The target was stage III sporulation protein D from Eubacteriales, possibly a single domain of it: MWKYSNNDEIFNRIIDEGHYIVENRATIRQTAAAFNVSKSTVYKDVTERLTEYNPVLAKDVSKVLAYNKAARYSRGGISTIIKHGNPRKIKTK

The binder was a nanobody of 122 residues, and this was its first parent sequence: QVQLQESGGGLVQAGGSLRLSCAASGSTFSTLAMGWYRQAPGKEREFVATINSYGVTFYADSVKGRFTISRDNAKNTVYLQMNSLKPEDTAVYYCAVLKYAAYRTTGNVIYWGQGTQVTVSS

Both chains were numbered sequentially from their first residue, so the binder's numbers do not follow an antibody scheme. No complex was measured in a laboratory; structures and outcomes alike were computed, the outcomes being judged from modelled complexes.

The site on the target combined a helical face with a flexible-looking edge. The helices offered Glu9, Phe11, Asn12, Arg13, Ile15, Asp16, His19, Tyr20, Glu23, Ala34 and Phe35, a mixture of greasy, aromatic and charged groups. The loops added Met1, Trp2, Lys3, Tyr4 and Asn54. The binder met this surface with its three variable loops. In CDR1, Thr31 and Leu32 lay against Tyr4, and Leu32 also touched Trp2. In CDR2, Tyr54, Val56 and Phe58 covered the patch around Tyr20 and Phe35, while Asn52 hydrogen-bonded to Asp16. In CDR3, residues 100 to 104 ran along the helices, ending in a salt bridge from Arg104 to Glu23.

Each variant below was built on the parent sequence of the moment, which changed only when a variant was carried forward.

## Alanine 101 to arginine

p.Ala101Arg likely made the binder a looser one than the parent sequence. Ala101, in CDR3, had made a backbone hydrogen bond to the target's Asp16. With arginine there, the modelled placement was too uncertain for contacts to be read. Arginine's charge might have seemed suited to Asp16, but its size was probably a poor fit where a very small side chain had been. The parent sequence was kept.

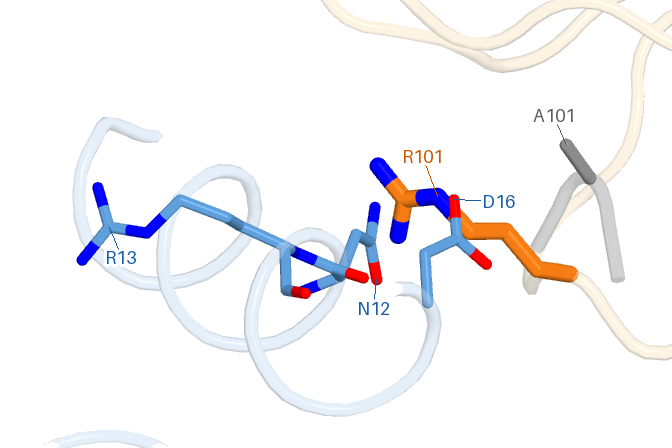
p.Ala101Arg laid onto the parent pose, with the old side chain gray, the new one orange and the target's Asn12, Arg13 and Asp16 blue. Each close-up shows one of several predicted models, with close polar atoms joined by dashes; the text follows the consensus of the predictions, so the two can differ.

## Valine 56 to glutamate, phenylalanine 58 to tyrosine, tyrosine 111 to valine

The complex formed by the target and the binder bearing p.Val56Glu/p.Phe58Tyr/p.Tyr111Val was likely looser than with the parent sequence. In CDR2, Val56 had packed against the target's Tyr20, Ala34 and Phe35, and Phe58 against Tyr20; in CDR3, Tyr111 had only grazed Trp2. None of the three replacements had a reliable modelled position. A charged glutamate probably suited the greasy patch at Val56 badly, though the mutations were not separated. The parent sequence stayed.

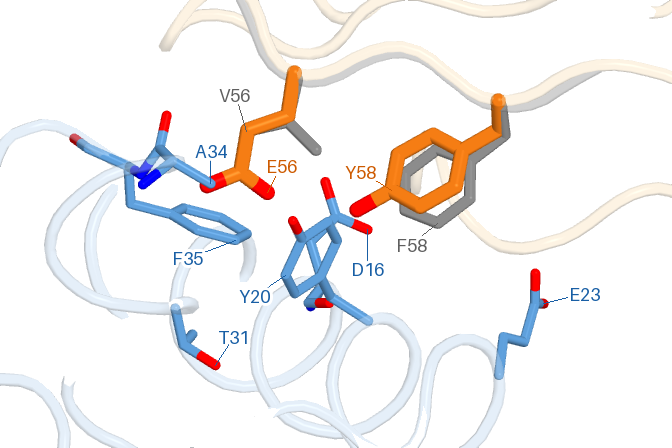
p.Val56Glu and p.Phe58Tyr laid onto the parent pose, near the target's Asp16, Tyr20, Glu23, Ala34 and Phe35.

## Alanine 102 to glycine

As a result of p.Ala102Gly, affinity was predicted to increase. Ala102, in CDR3, had made a backbone hydrogen bond to the target's Asp16 and had rested its side chain on His19. Gly102 kept the bond to Asp16 and added a backbone hydrogen bond to His19. The binder's Tyr103, however, lost its packing on Ile15 and His19. Removing the methyl group may have let the backbone sit better here, but the contacts alone, some gained and some lost, did not settle the matter. This variant became the new parent sequence.

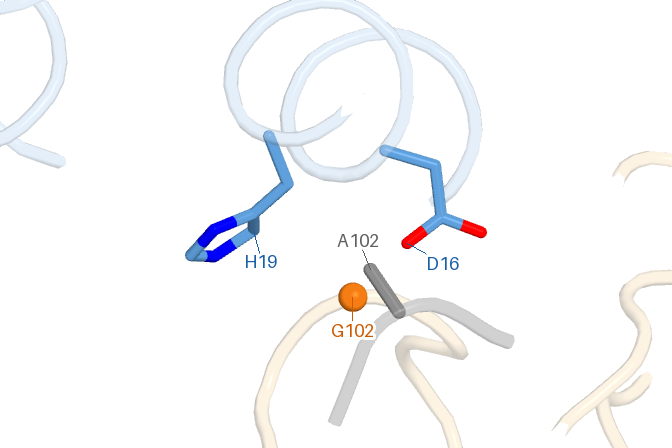
p.Ala102Gly beside the target's Asp16 and His19.

## Phenylalanine 58 to valine, isoleucine 110 to tryptophan

Predicted affinity after p.Phe58Val/p.Ile110Trp stood far below that of the parent sequence. Phe58, in CDR2, had lain against the target's His19, Tyr20 and Glu23, whereas Ile110, in CDR3, had no steady contact. Neither new side chain could be placed with confidence. Valine is smaller than phenylalanine and has no ring, so it probably covered this surface less well; how much the tryptophan contributed remained unknown. The parent sequence was retained.

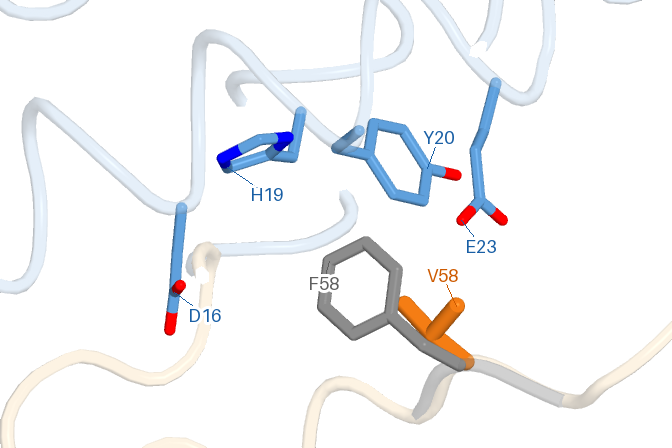
p.Phe58Val laid onto the parent pose, near the target's Asp16, His19, Tyr20 and Glu23.

## Tyrosine 54 to phenylalanine

p.Tyr54Phe likely made the binder looser than the parent sequence. Tyr54, in CDR2, had packed on the target's Arg13 and Phe35, and Phe54 did the same. Elsewhere the binder's Tyr103 even gained packing on His19 and a hydrogen bond to Asn54. The listed contacts therefore did not explain the result. The mutation removed only a hydroxyl group, so that polar group may have mattered in a way the contacts did not show. The variant was dropped.

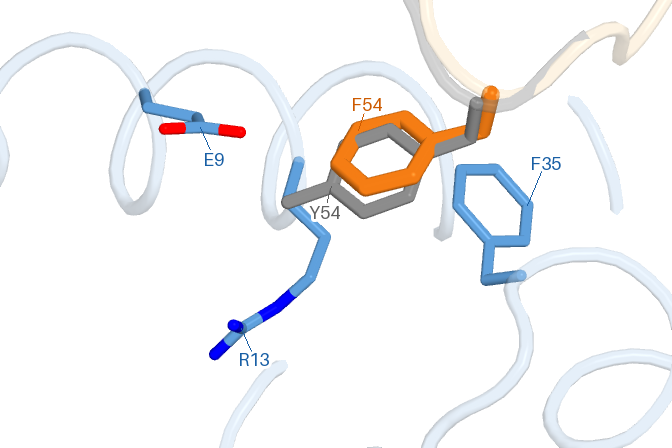
p.Tyr54Phe beside the target's Glu9, Arg13 and Phe35.

## Leucine 32 to asparagine, tyrosine 100 to serine

The complex formed by the target and the binder bearing p.Leu32Asn/p.Tyr100Ser was likely tighter than with the parent sequence. In CDR1, Leu32 had packed on the target's Tyr4, while Asn32 packed on Trp2. In CDR3, Tyr100 had lain across Phe11, Asn12 and Ile15; Ser100 instead hydrogen-bonded to Asp16. The binder's Lys99 gained a backbone hydrogen bond to Asn12, and Tyr103 again packed on Ile15. A small polar serine plausibly suited the acidic Asp16, but this variant could not divide the credit between its mutations. Both were carried forward.

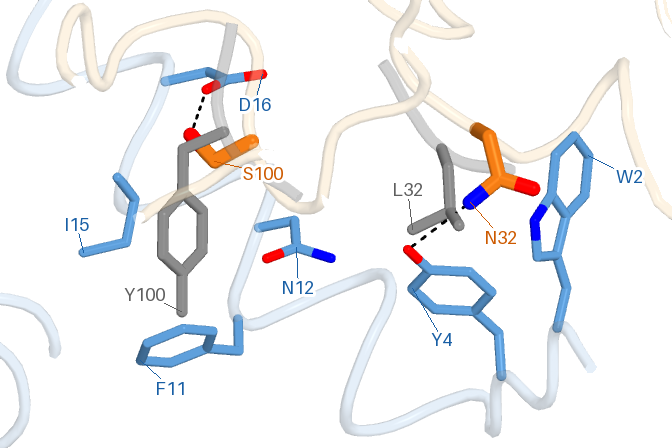
p.Leu32Asn and p.Tyr100Ser among the target's Trp2, Tyr4, Phe11, Asn12, Ile15 and Asp16.

## Alanine 33 to valine

As a result of p.Ala33Val, affinity was predicted to decrease greatly. Ala33, in CDR1, had no steady contact with the target, and neither did Val33. The one recorded change was a gain: the binder's Ser100 now packed on Asn12. The contacts thus left the large loss unexplained. Valine's extra bulk may have disturbed the loop itself, but that was only an inference. The parent sequence was unchanged.

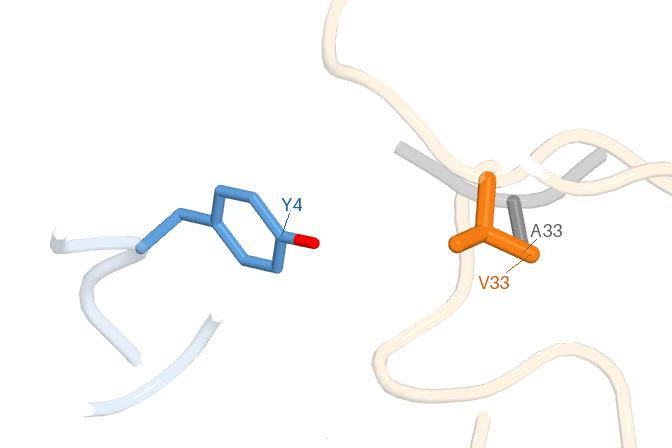
p.Ala33Val beside the target's Tyr4.

## Serine 27 to isoleucine, alanine 33 to valine

Predicted affinity after p.Ser27Ile/p.Ala33Val stood below that of the parent sequence. In CDR1, Ser27 had made no steady contact; Ile27 packed on the target's Trp2, and its neighbor Thr28 gained a backbone-to-backbone hydrogen bond with the same residue. Val33 merely brushed Tyr4 and Asp16. Ser100 gained packing on Ile15, but Phe58 lost its packing on Asp16. p.Ala33Val alone had fared far worse, so the greasy isoleucine may have recovered part of the loss against Trp2. The pair was not adopted.

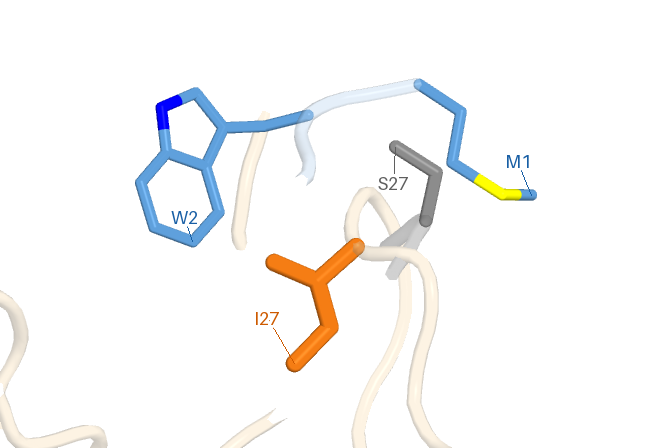
p.Ser27Ile beside the target's Met1 and Trp2.

## Serine 100 to tyrosine

p.Ser100Tyr likely made the binder far looser than the parent sequence. This mutation restored the original tyrosine in CDR3. Tyr100 again packed on the target's Phe11, Asn12 and Ile15, but the hydrogen bond from Ser100 to Asp16 disappeared, and Phe58 lost its packing on Asp16. Broader packing apparently did not make up for losing the small polar group beside the acid. Because position 100 changed alone, the comparison supported serine there directly, at least alongside Asn32. Serine was kept.

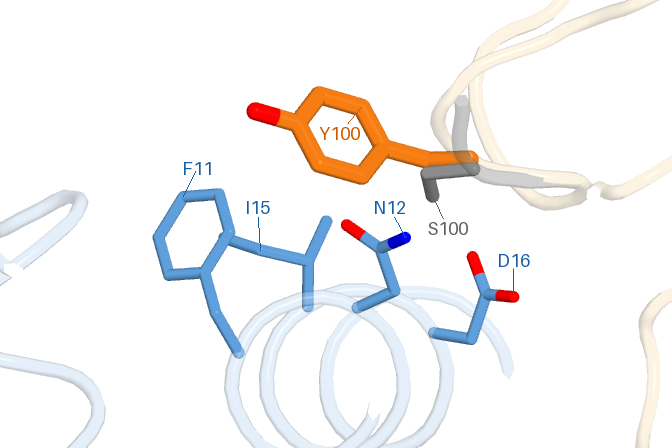
p.Ser100Tyr among the target's Phe11, Asn12, Ile15 and Asp16.

## Glycine 102 to alanine

The complex formed by the target and the binder bearing p.Gly102Ala was likely looser than with the parent sequence. This too was a reversal in CDR3. Ala102 kept the backbone hydrogen bond to the target's Asp16 and packed on Asp16 and His19, but the backbone hydrogen bond to His19 was gone. Even one methyl group was probably unwelcome here, in line with the earlier exchange in the other direction. Glycine remained.

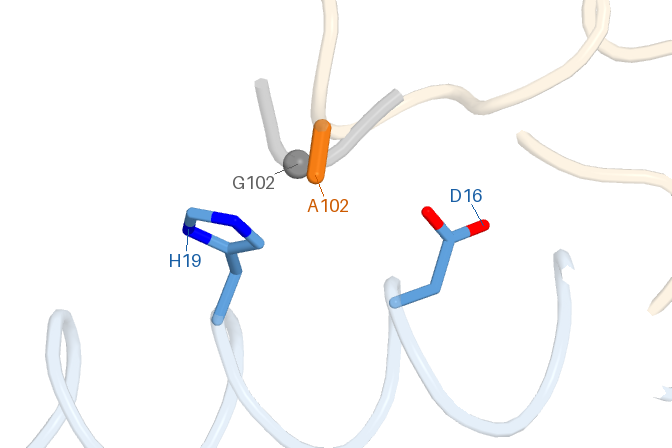
p.Gly102Ala beside the target's Asp16 and His19.

## Serine 27 to isoleucine, asparagine 32 to leucine, leucine 98 to isoleucine

As a result of p.Ser27Ile/p.Asn32Leu/p.Leu98Ile, affinity was predicted to increase. In CDR1, Ser27 had been idle, while Ile27 packed on the target's Trp2. Asn32 had packed on Trp2 alone; Leu32 reached both Trp2 and Tyr4. At the start of CDR3, Leu98 had grazed Tyr4, and Ile98 made a backbone hydrogen bond to it. Gly26 and Thr28 gained backbone-to-backbone hydrogen bonds with Trp2, and Ala33 a backbone hydrogen bond to Tyr4, though Gly102 lost its bond to His19. Greasy side chains probably suited these aromatic residues, but no mutation could be credited singly. All three were carried forward.

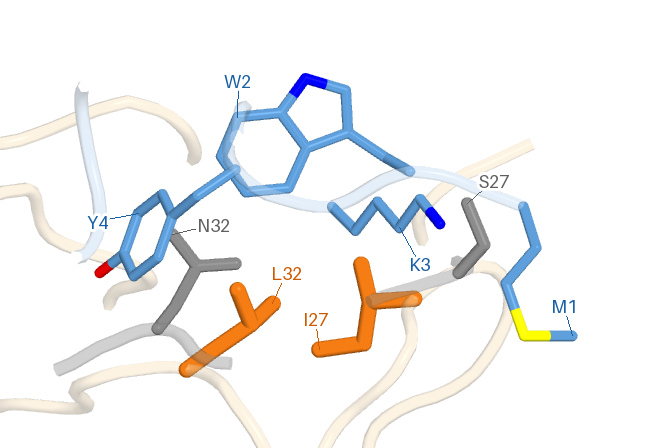
p.Ser27Ile and p.Asn32Leu among the target's Met1, Trp2, Lys3 and Tyr4.

## Alanine 101 to asparagine

Predicted affinity after p.Ala101Asn stood far below that of the parent sequence. Ala101 had still been making its backbone hydrogen bond to the target's Asp16, and the model gave no trustworthy position for Asn101. Asparagine is uncharged and smaller than arginine, yet it also fared badly, so added size was the likelier common problem. Alanine stayed.

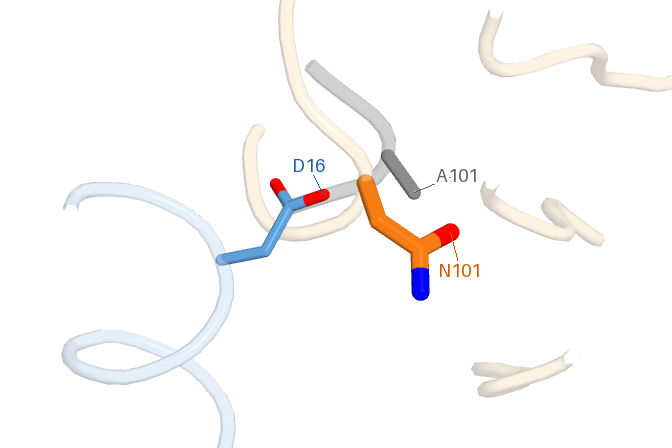
p.Ala101Asn beside the target's Asp16.

## Valine 56 to tryptophan, lysine 99 to phenylalanine, tyrosine 103 to phenylalanine

p.Val56Trp/p.Lys99Phe/p.Tyr103Phe likely made the binder far looser than the parent sequence. Val56, in CDR2, had packed on the target's Tyr20, Ala34 and Phe35. In CDR3, Lys99 had made backbone hydrogen bonds to Tyr4 and Asn12, and Tyr103 had packed on Ile15. No new side chain was placed reliably. Tryptophan is greasy but much larger than valine, so it may have been too big for its patch; the three effects could not be separated. The variant was set aside.

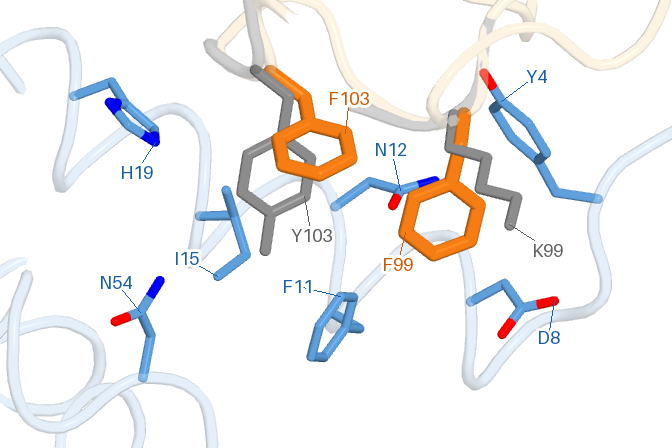
p.Lys99Phe and p.Tyr103Phe laid onto the parent pose, near the target's Tyr4, Phe11, Asn12, Ile15 and His19.

## Glycine 26 to valine

The complex formed by the target and the binder bearing p.Gly26Val was likely looser than with the parent sequence. Gly26, in CDR1, had shared a backbone-to-backbone hydrogen bond with the target's Trp2; Val26 had no steady contact. Ile27 and Thr28 also lost their contacts with Trp2, and Ala33 its bond to Tyr4. The bulkier side chain probably disturbed this end of the loop. Glycine was retained.

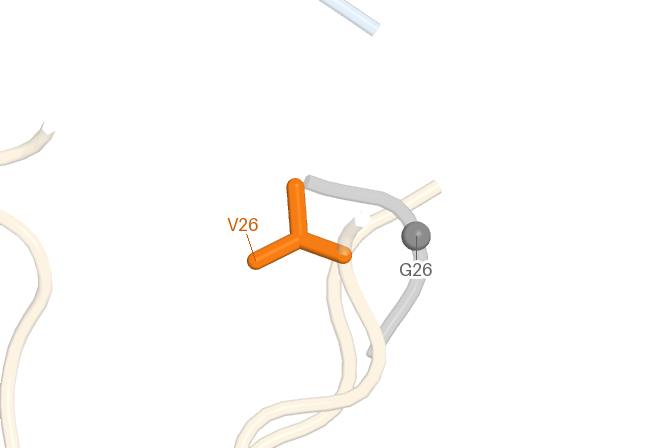
p.Gly26Val, with no target residue close enough to be drawn.

## Arginine 104 to leucine

As a result of p.Arg104Leu, affinity was predicted to decrease greatly. Arg104, in CDR3, had formed a salt bridge with the target's Glu23, and Leu104 made no steady contact. The binder's Lys64 picked up a salt bridge with Glu23, while Gly26, Ile27 and Thr28 lost their contacts with Trp2. An uncharged leucine could not pair with the glutamate, and the lysine apparently did not compensate. Arginine was kept.

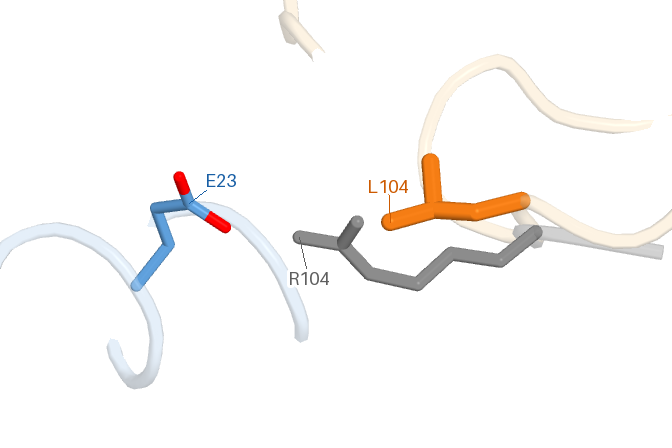
p.Arg104Leu beside the target's Glu23.

## Isoleucine 27 to proline, tyrosine 111 to asparagine

Predicted affinity after p.Ile27Pro/p.Tyr111Asn stood below that of the parent sequence. Ile27, in CDR1, and Tyr111, in CDR3, had both packed on the target's Trp2; neither replacement made a steady contact. Gly102 regained a backbone hydrogen bond to His19, but Gly26 and Thr28 lost their bonds to Trp2, and Ala33 its bond to Tyr4. Less greasy cover over Trp2 probably contributed, with the two shares unresolved. Neither mutation was adopted.

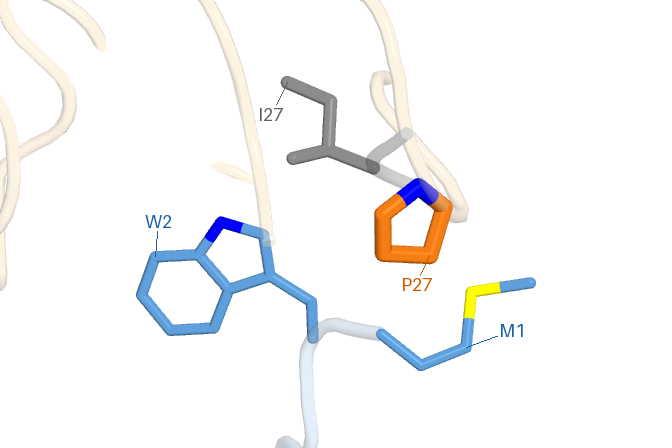
p.Ile27Pro beside the target's Met1 and Trp2.

## Tyrosine 54 to asparagine, phenylalanine 58 to leucine, serine 100 to aspartate

p.Tyr54Asn/p.Phe58Leu/p.Ser100Asp likely made the binder far looser than the parent sequence. In CDR2, Tyr54 had packed on the target's Arg13 and Phe35, and Phe58 on His19, Tyr20 and Glu23. In CDR3, Ser100 had packed on Ile15 and hydrogen-bonded to Asp16. None of the replacements had a dependable position. Two aromatic rings were lost, and an aspartate near Asp16 would probably have been repelled, but the variant did not show which change mattered most. The parent sequence stood.

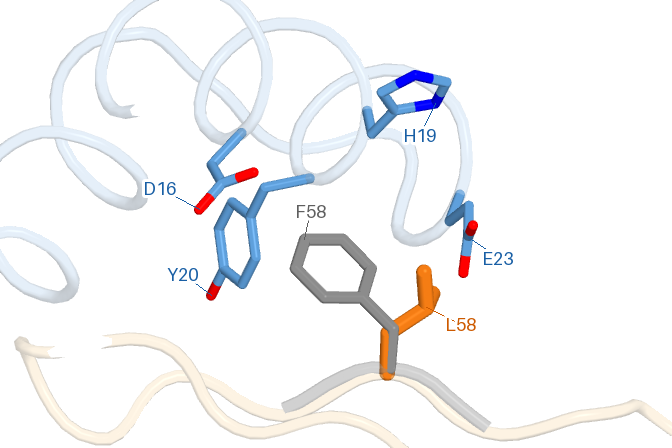
p.Phe58Leu laid onto the parent pose, near the target's Asp16, His19, Tyr20 and Glu23.

## The final design

The best design was therefore the variant that had gained Ile27, Leu32 and Ile98. It differed from the starting sequence by p.Ser27Ile/p.Leu98Ile/p.Tyr100Ser/p.Ala102Gly, position 32 having returned to leucine, and was predicted to bind far more tightly: QVQLQESGGGLVQAGGSLRLSCAASGITFSTLAMGWYRQAPGKEREFVATINSYGVTFYADSVKGRFTISRDNAKNTVYLQMNSLKPEDTAVYYCAVIKSAGYRTTGNVIYWGQGTQVTVSS

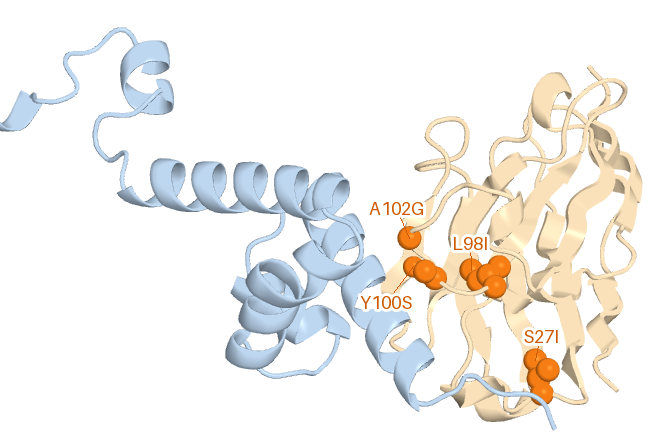
The whole final complex, with the target pale blue, the binder pale orange and the side chains that differ from the start shown as orange spheres.

## What this target wants from a binder

The predictions favored small residues where CDR3 crossed Asp16. Alanine at 101 outdid both arginine and asparagine, and glycine at 102 outdid alanine in both directions of exchange. At 100, serine was clearly preferred to tyrosine; aspartate also belonged to a failing variant, though never alone. An arginine at 104 was strongly favored opposite Glu23.

For the patch around Tyr20 and Phe35, the predictions favored keeping Tyr54, Val56 and Phe58. Removing only the hydroxyl of Tyr54 was unfavorable. A charged or very large residue at 56, and tyrosine, valine or leucine at 58, appeared only in losing combinations, so the case for each was suggestive rather than proven.

Around Trp2 and Tyr4, the predictions favored greasy cover from Ile27 and Leu32, supported by Tyr111, although these positions were tested only in combinations. Gly26 and Ala33 were best left small: valine was unfavorable at each when tested alone, even though Ala33 showed no steady contact at the time. On this target, then, the predictions advised against adding bulk to the tight stretches of CDR1 and CDR3, and against giving up the charge facing Glu23.